Researcher: The target is a polymerase nucleotidyl transferase domain-containing protein from Verrucomicrobiota: MKARRLIREDTLRDPRYPAHKIADQLLPYLRVLVEQFQPHRVILFGSYAYGQPNRDSDVDLLIIKELRQSPLKEAIAIRQAWWPVRKVSASLPFDLLVIDEAGHRERLEHAAGFYDRAVSEGLTLA

The starting design is an 88-residue minibinder: SKKEELVKKAKSIFRELKKHVPSELRGDIQQIISYLNYNPTLNDVKDIYDFAVELYKDSDSLSDKARELILDALVIIAELIVEAEKEQ

Predicted starting complex, target first:
């Protein structure tokens, strides 16, 4: 296995960010994601990064990685790899956006407000 | 806009579909909804269309209601492809 990125646990646990409230539950998912899918970057965005999450709030992840299949199928593969984690941690309501570097550049050029904020204010967790 | 209306309609159909599929498929349907939430590009919409076609082709074990919802979704996603093509 090639060297993987370290998960930025200190960022995840920083009490300045709402994500710290779910750090213990989120970390097992991040470990599977990093170990099995070798992403270039994992960015937490939305309410757990810079908002006020409630019980129904999604965990929004932007995952930049090399694609071996369509982005949707990549995201589904990640969700499938997470099935066993649900037995040892809380089930979290993830929203995933999986793209490659080219897709990242394209979205930056077409600037959707959420995407610009996700990249600039999101928490890089891996 | 017409694209935004179609996205809202597609999300509604997939949310209803989640209620009518086995738990193994609920994550897959949720992932479609996630992509629809993120201002889908033309490629995203085509990706969703292709997945929904495959879901229908493998739907023998699903309820009649689920199959009906997948077909409803395919109609809306096809219209969304047309609208997304106008942005090229």
């Amino acid at each position: 296995m090639k060297a993987r990125r370290l998960i930025r646990e200190d960022t995840l646990r920083d009490p300045r960010y709402p994500a710290h409230k779910i750090a213990d539950q989120l970390l097992p998912y991040l470990r599977v994601l990093v170990e099995q899918f070798q992403p270039h970057r994992v960015i937490l965005f939305g309410s757990y990064a810079y908002g006020q999450p409630n019980r129904d709030s999604d965990v929004d992840l932007l995952i930049i990685k090399e694609l071996r299949q369509s982005p949707l199928k990549e995201a589904i593969a990640i969700r499938q790899a997470w099935w066993p984690v649900r037995k040892v941690s809380a089930s979290l309501p993830f929203d995933l956006l999986v793209i490659d570097e080219a897709g990242h550049r394209e979205r930056l050029e077409h600037a959707a407000g959420f995407y610009d904020r996700a990249v600039s204010e999101g928490l890089t967790l891996a | 806009s017409k694209k935004e209306e179609l996205v809202k309609k597609a999300k509604s159909i997939f949310r209803e579909l989640k209620k009518h599929v086995p738990s193994e498929l609920r994550g897959d349907i949720q992932q479609i909804i996630s992509y629809l939430n993120y201002n889908p590009t033309l490629n995203d919409v085509k990706d969703i269309y292709d997945f929904a076609v495959e879901l229908y082709k493998d739907s023998d074990s699903l309820s009649d209601k689920a199959r009906e919802l997948i077909l409803d979704a395919l109609v809306i996603i096809a219209e969304l492809i047309v609208e997304a093509e106008k942005e090229q």

How does it sit?

Modeller: Every structure and binding outcome here is computed rather than measured. The binder uses helices 2 and 3 and the loop between them. Its Gln31, Ile32 and Phe51 gather around Leu72 on a target helix, while its Tyr35 and Tyr38 lie against Leu97 on a target strand. Binder Asp47 hydrogen-bonds to target Ser70, and binder Asp44 pairs with target Arg107.

Researcher: Do E24K, Y35R and P40V together weaken binding?

Modeller: Yes, the predicted loss is large. In helix 2, binder Tyr35 hydrogen-bonds to the backbone of target Pro71 and Val98. Arginine loses both bonds and the packing against target Pro71 and Leu72, and brings positive charge near target Arg107. That is the likeliest cause, since binder positions 24 and 40 make little or no contact.

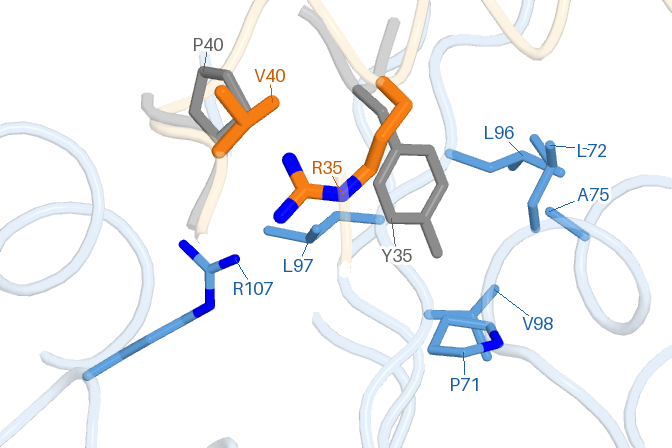
Y35R and P40V, with old side chains gray, new ones orange, and target residues including Pro71, Val98 and Arg107 blue. The close-ups each come from a single predicted structure, whose polar contacts are dashed; the text counts only contacts that most of the models share.

Researcher: Is the combination of N37Y, Y38K and D47W neutral for binding?

Modeller: No, it is predicted to be highly detrimental. In the baseline, binder Tyr38 and Asp47 both supply packing and hydrogen bonds, so replacing them plausibly removes two anchors. The mutant cannot be placed reliably on the target, leaving its contacts unknown.

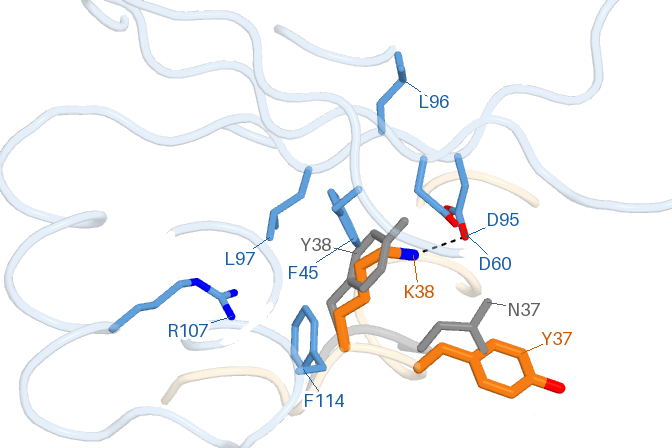
Y38K and N37Y, with target Phe45, Asp60, Asp95 and Phe114.

Researcher: How does the mutant with Y35P and D47N compare with the baseline in affinity?

Modeller: It is predicted to fall far short. Its position on the target is also uncertain. Proline removes the binder's Tyr35 ring and may distort helix 2, but its effect cannot be separated from that of D47N.

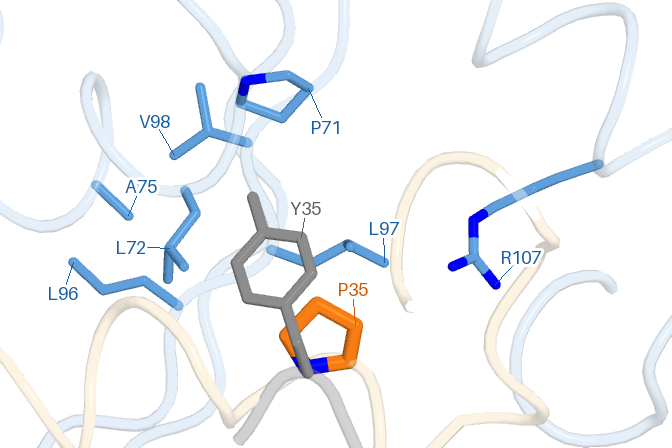
Y35P laid onto the earlier design's pose, with target Pro71, Leu72, Leu97 and Val98.

Researcher: Assume D47N alone is introduced. Is binding predicted to drop?

Modeller: Yes, it is predicted to drop. From helix 3, binder Asp47 hydrogen-bonds to target Ser70 and the backbone of target Leu72. Asparagine merely rests against that serine. A carboxylate probably suits this spot because the start of a helix exposes backbone NH groups and favors negative charge.

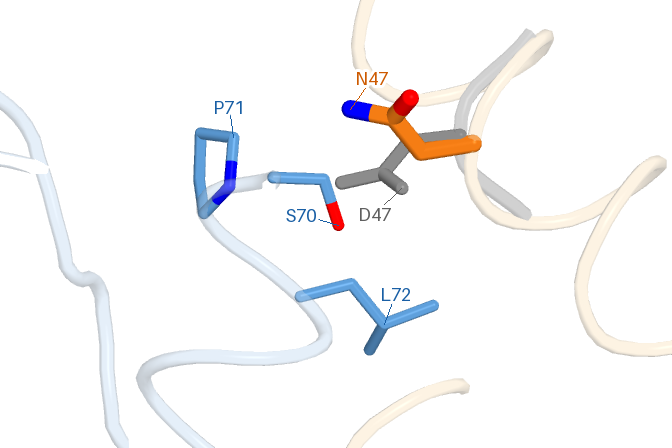
D47N, with target Ser70, Pro71 and Leu72.

Researcher: Would D47Y tighten or loosen the grip?

Modeller: Loosen it greatly, by prediction. Tyrosine lies against target Ser70 and Pro71 but makes neither of aspartate's hydrogen bonds. A new bond from binder Asn37 to target Asp95 apparently cannot compensate.

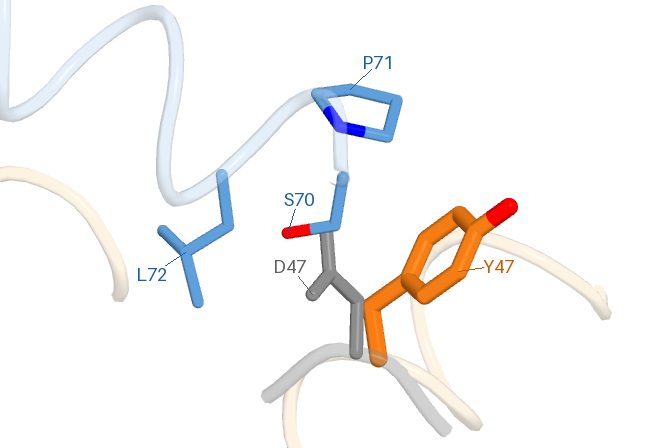
D47Y, with target Ser70, Pro71 and Leu72.

Researcher: What happens to binding with Y38Q?

Modeller: It is expected to get much weaker. From the binder's loop, Tyr38 nestles against target Phe45, Asp95, Leu97 and Phe114 and hydrogen-bonds to target Asp60. Glutamine keeps only the Phe114 contact, and binder Ser34 stops packing against target Asp95. This largely hydrophobic patch seems to need a bigger nonpolar surface.

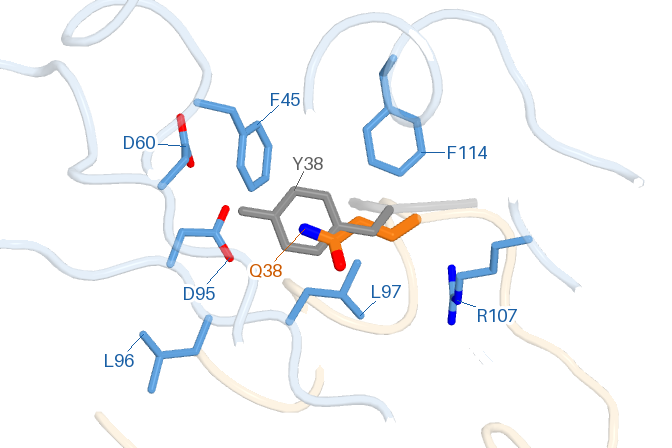
Y38Q, with target Phe45, Asp60, Leu97 and Phe114.

Researcher: Does N39D weaken binding?

Modeller: No, it strengthens predicted binding, and this mutant becomes the baseline. Either residue at this binder loop position only grazes target Arg107, Ala112 and Phe114, so the contacts do not explain the gain. Longer-range attraction to the arginine is one possibility.

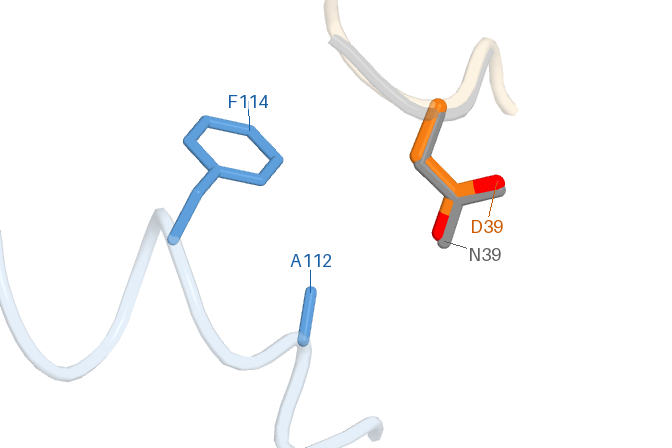
N39D, with target Ala112 and Phe114.

Researcher: Is F51Y with K86A a neutral change?

Modeller: Yes, it is predicted to be neutral, so neither is kept. Both rings at binder position 51 cover target Leu72 and Ile76, and the added hydroxyl finds no partner there. Binder position 86, in helix 4, makes no lasting contact either way.

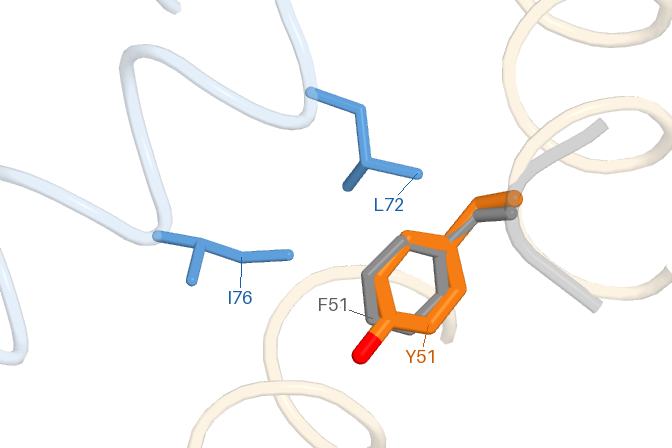
F51Y, with target Leu72 and Ile76.

Researcher: How does the mutant with K2R, Q31A and D47N compare in affinity?

Modeller: Its computed affinity falls short of the baseline. Binder position 2 stays off the interface. Binder Ala31 gives up glutamine's hydrogen bonds to target Arg79 and the Leu96 backbone, while binder Asn47 again loses aspartate's bonds. D47N is harmful alone, so it could account for the drop.

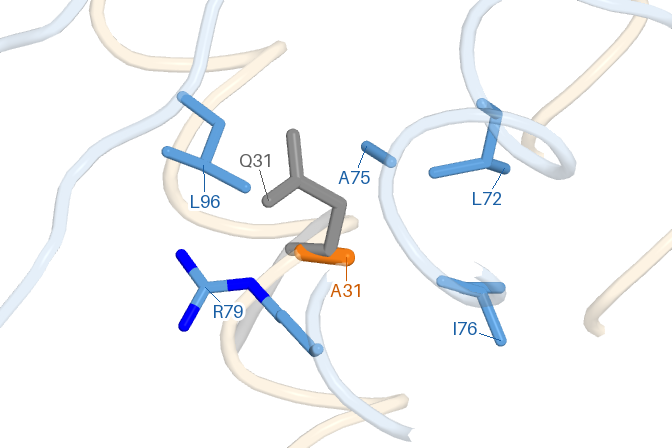
Q31A, with target Leu72, Ile76, Arg79 and Leu96.

Researcher: Assume D28M, Y38W and D47R are introduced. Is binding predicted to drop?

Modeller: Yes, a steep drop is predicted. Binder Met28 touches target Ile76 as aspartate does. Binder Trp38 keeps tyrosine's packing but loses the hydrogen bond to target Asp60. Binder Arg47 loses both of aspartate's bonds and leans on target Pro71, where positive charge is probably unwelcome. Either loss could contribute.

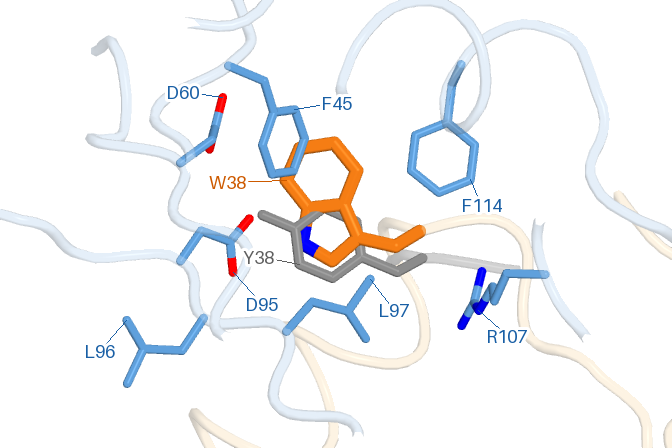
Y38W, with target Phe45, Asp60, Leu97 and Phe114.

Researcher: Would Q30R with N37Q tighten or loosen the grip?

Modeller: Likely neither, as modelled, and the baseline stands. Binder Gln30 only skims the target, whereas arginine forms salt bridges with target Asp58 and Asp95 and bonds to the target's Phe94 backbone. Repulsion from nearby target Arg79 may cancel the benefit. Binder position 37 brushes target Asp95 before and after.

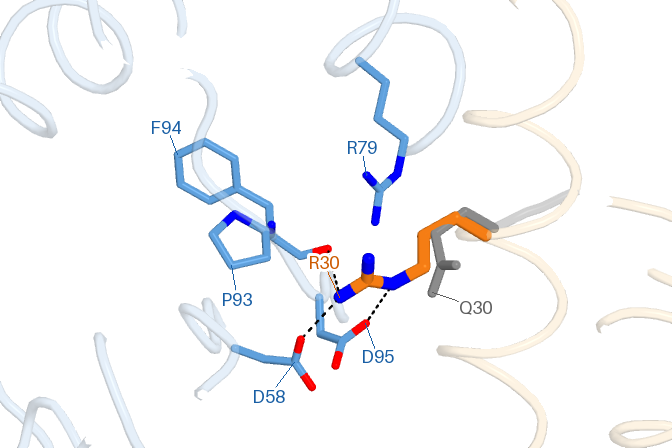
Q30R, with target Asp58, Arg79, Phe94 and Asp95.

Researcher: What happens with G27A, D39T and D44E?

Modeller: Predicted binding gets weaker. Binder position 27 still only grazes target Arg79, and binder Glu44 keeps the salt bridge to target Arg107. Binder Thr39 removes a negative charge near that arginine, and binder Glu54 loses its salt bridge to target Lys73. Those losses may outweigh new hydrogen bonds to target Asp95, but no single cause is isolated.

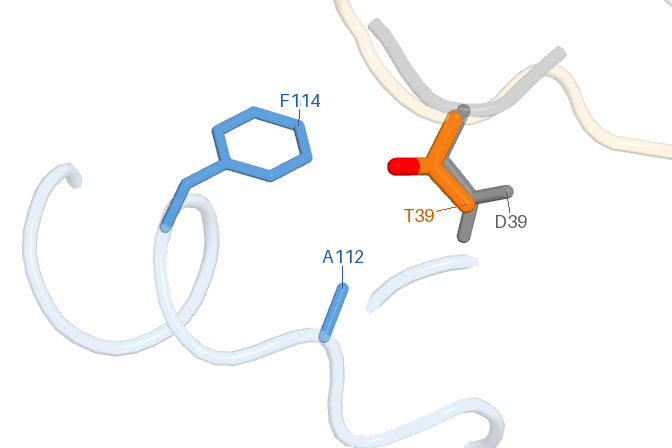
D39T, with target Ala112 and Phe114.

Researcher: Do Y38F and D47E weaken binding?

Modeller: Yes, severely in the prediction. Binder Phe38 keeps the packing but lacks the hydroxyl that bonds to target Asp60. Binder Glu47 retains aspartate's hydrogen bonds, though its extra length may shift the fit, and binder Glu54 again loses target Lys73. The missing hydroxyl is a reasonable suspect, but either mutation could be responsible.

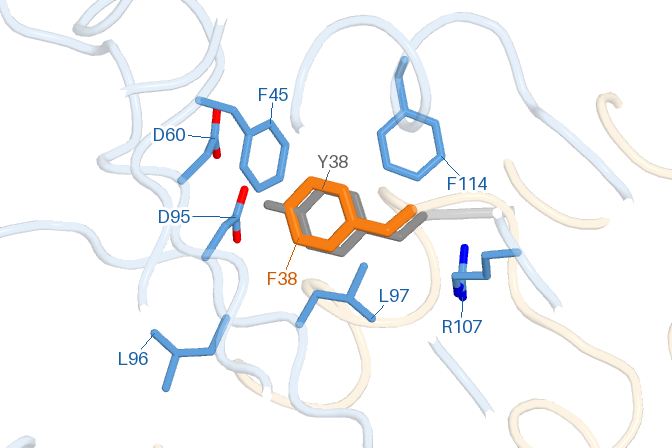
Y38F, with target Phe45, Asp60, Leu97 and Phe114.

Researcher: Is Q31A alone neutral?

Modeller: Yes, neutral in the prediction, so the baseline is unchanged. Alanine loses glutamine's hydrogen bonds and most of its packing along the target helix, while binder Gln30 settles against target Arg79, perhaps compensating. A residue rich in contacts can still be dispensable.

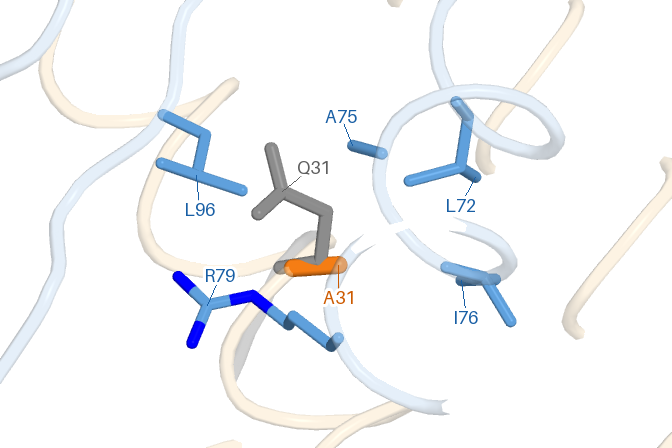
Q31A, with target Leu72, Ala75, Ile76 and Arg79.

Researcher: How does the mutant with D28A and F51Y compare in affinity?

Modeller: It is predicted to outperform the baseline, and both mutations carry forward. Binder Ala28 still touches target Ile76, binder Tyr51 adds contact with target Lys73, and binder Tyr38 gains a bond to the target's Asp95 backbone. Since F51Y is neutral alongside K86A, removing a charge beside the hydrophobic isoleucine may matter more, though the pair could act together.

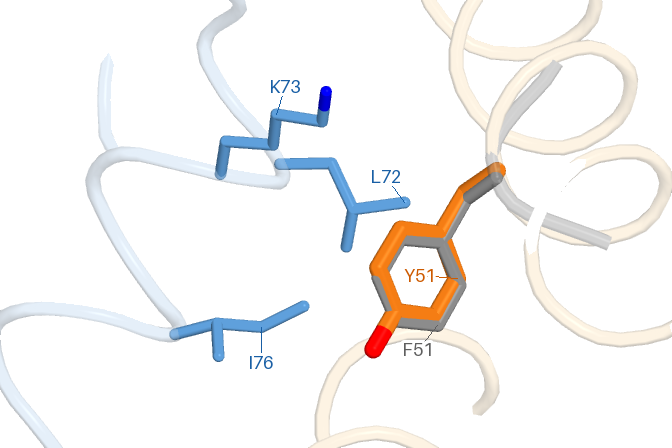
F51Y, with target Leu72, Lys73 and Ile76.

Researcher: Assume S23E is introduced. Is binding predicted to drop?

Modeller: No, it is predicted to stay level, and the mutation is not kept. Binder Ser23, in helix 2, has no stable partner on the target. Glutamate reaches target Trp83, but that contact seems to add little.

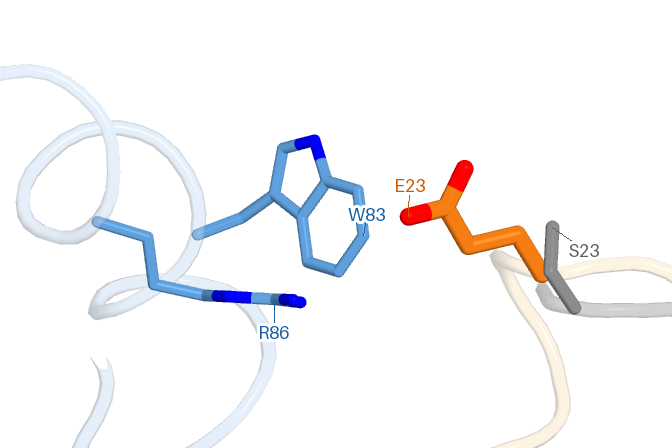
S23E, with target Trp83 and Arg86.

Researcher: Would Q31A, N37K and K46R tighten or loosen the grip?

Modeller: Tighten it, as modelled, and all three join the baseline. Where binder Asn37 only brushes target Asp95, lysine forms salt bridges with both that residue and target Asp58. Binder Arg46 makes no lasting contact, and Q31A sheds the same bonds as in its neutral single mutant. The lysine is therefore the likeliest contributor, though it is not isolated. Unlike binder Arg30 earlier, it reaches these acids without crowding target Arg79.

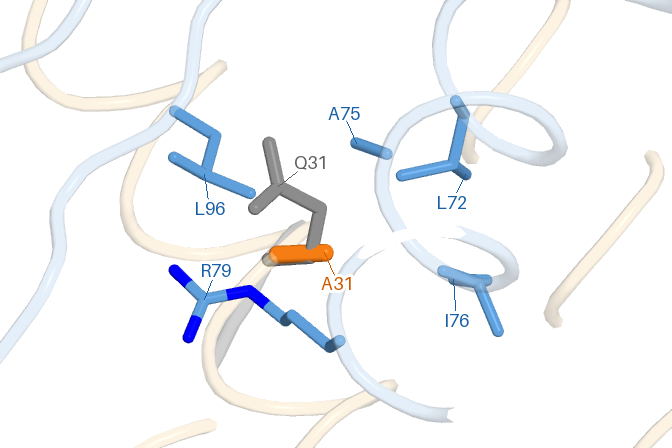
Q31A, with target Leu72, Ile76, Arg79 and Leu96.

Researcher: What happens with S23I, Y38M and D47V?

Modeller: Binding is expected to weaken. Binder Ile23 gains contact with target Trp83, and binder Met38 covers tyrosine's patch without bonding to target Asp60. Binder Val47 touches target Ser70 and Leu72 but bonds to neither. Nonpolar packing seems an incomplete substitute for those hydrogen bonds.

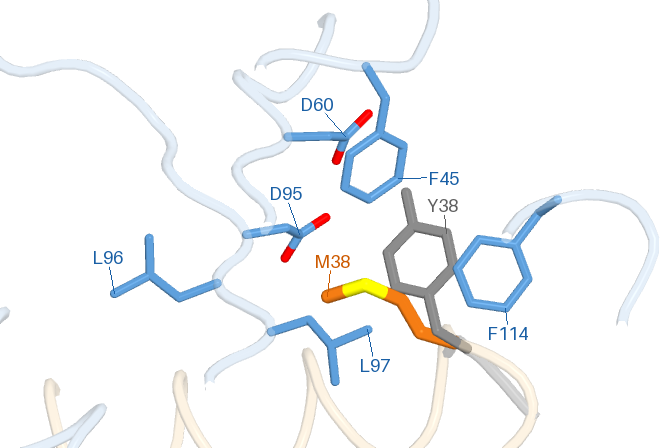
Y38M, with target Phe45, Asp60, Leu97 and Phe114.

Researcher: Which design is best overall?

Modeller: The one carrying D28A, Q31A, N37K, N39D, K46R and F51Y: SKKEELVKKAKSIFRELKKHVPSELRGAIQAIISYLKYDPTLNDVRDIYDYAVELYKDSDSLSDKARELILDALVIIAELIVEAEKEQ

It is predicted to bind far better than the starting design, with a confidently modelled interface.

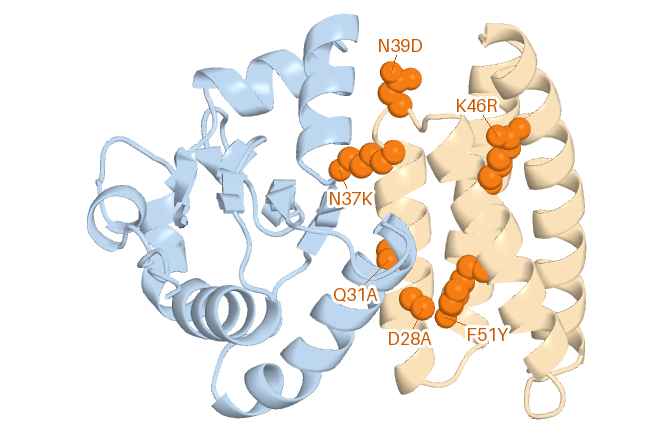
The whole final complex, with the target pale blue, the binder pale orange and side chains that differ from the start as orange spheres.

Researcher: What does this target want from a binder?

Modeller: The predictions favor three binder anchors. Tyr38 covers the target's Phe45, Leu97 and Phe114 patch while bonding to its Asp60. Asp47 offers a short carboxylate to target Ser70 and the Leu72 backbone. Tyr35 spans the target's helix and strand, although its evidence comes only from combined mutations. Every mutant that replaces one of these fares worse, even with conservative substitutions.

Around them, the favored binder has lysine at 37 facing target Asp58 and Asp95, and aspartates at 39 and 44 near target Arg107. It covers target Leu72 and Ile76 with alanine at 28, isoleucine at 32 and an aromatic ring at 51, while position 31 can be small. The predictions argue against placing positive charge beside target Arg79 or Arg107, and against trading the anchors' hydrogen bonds for packing alone.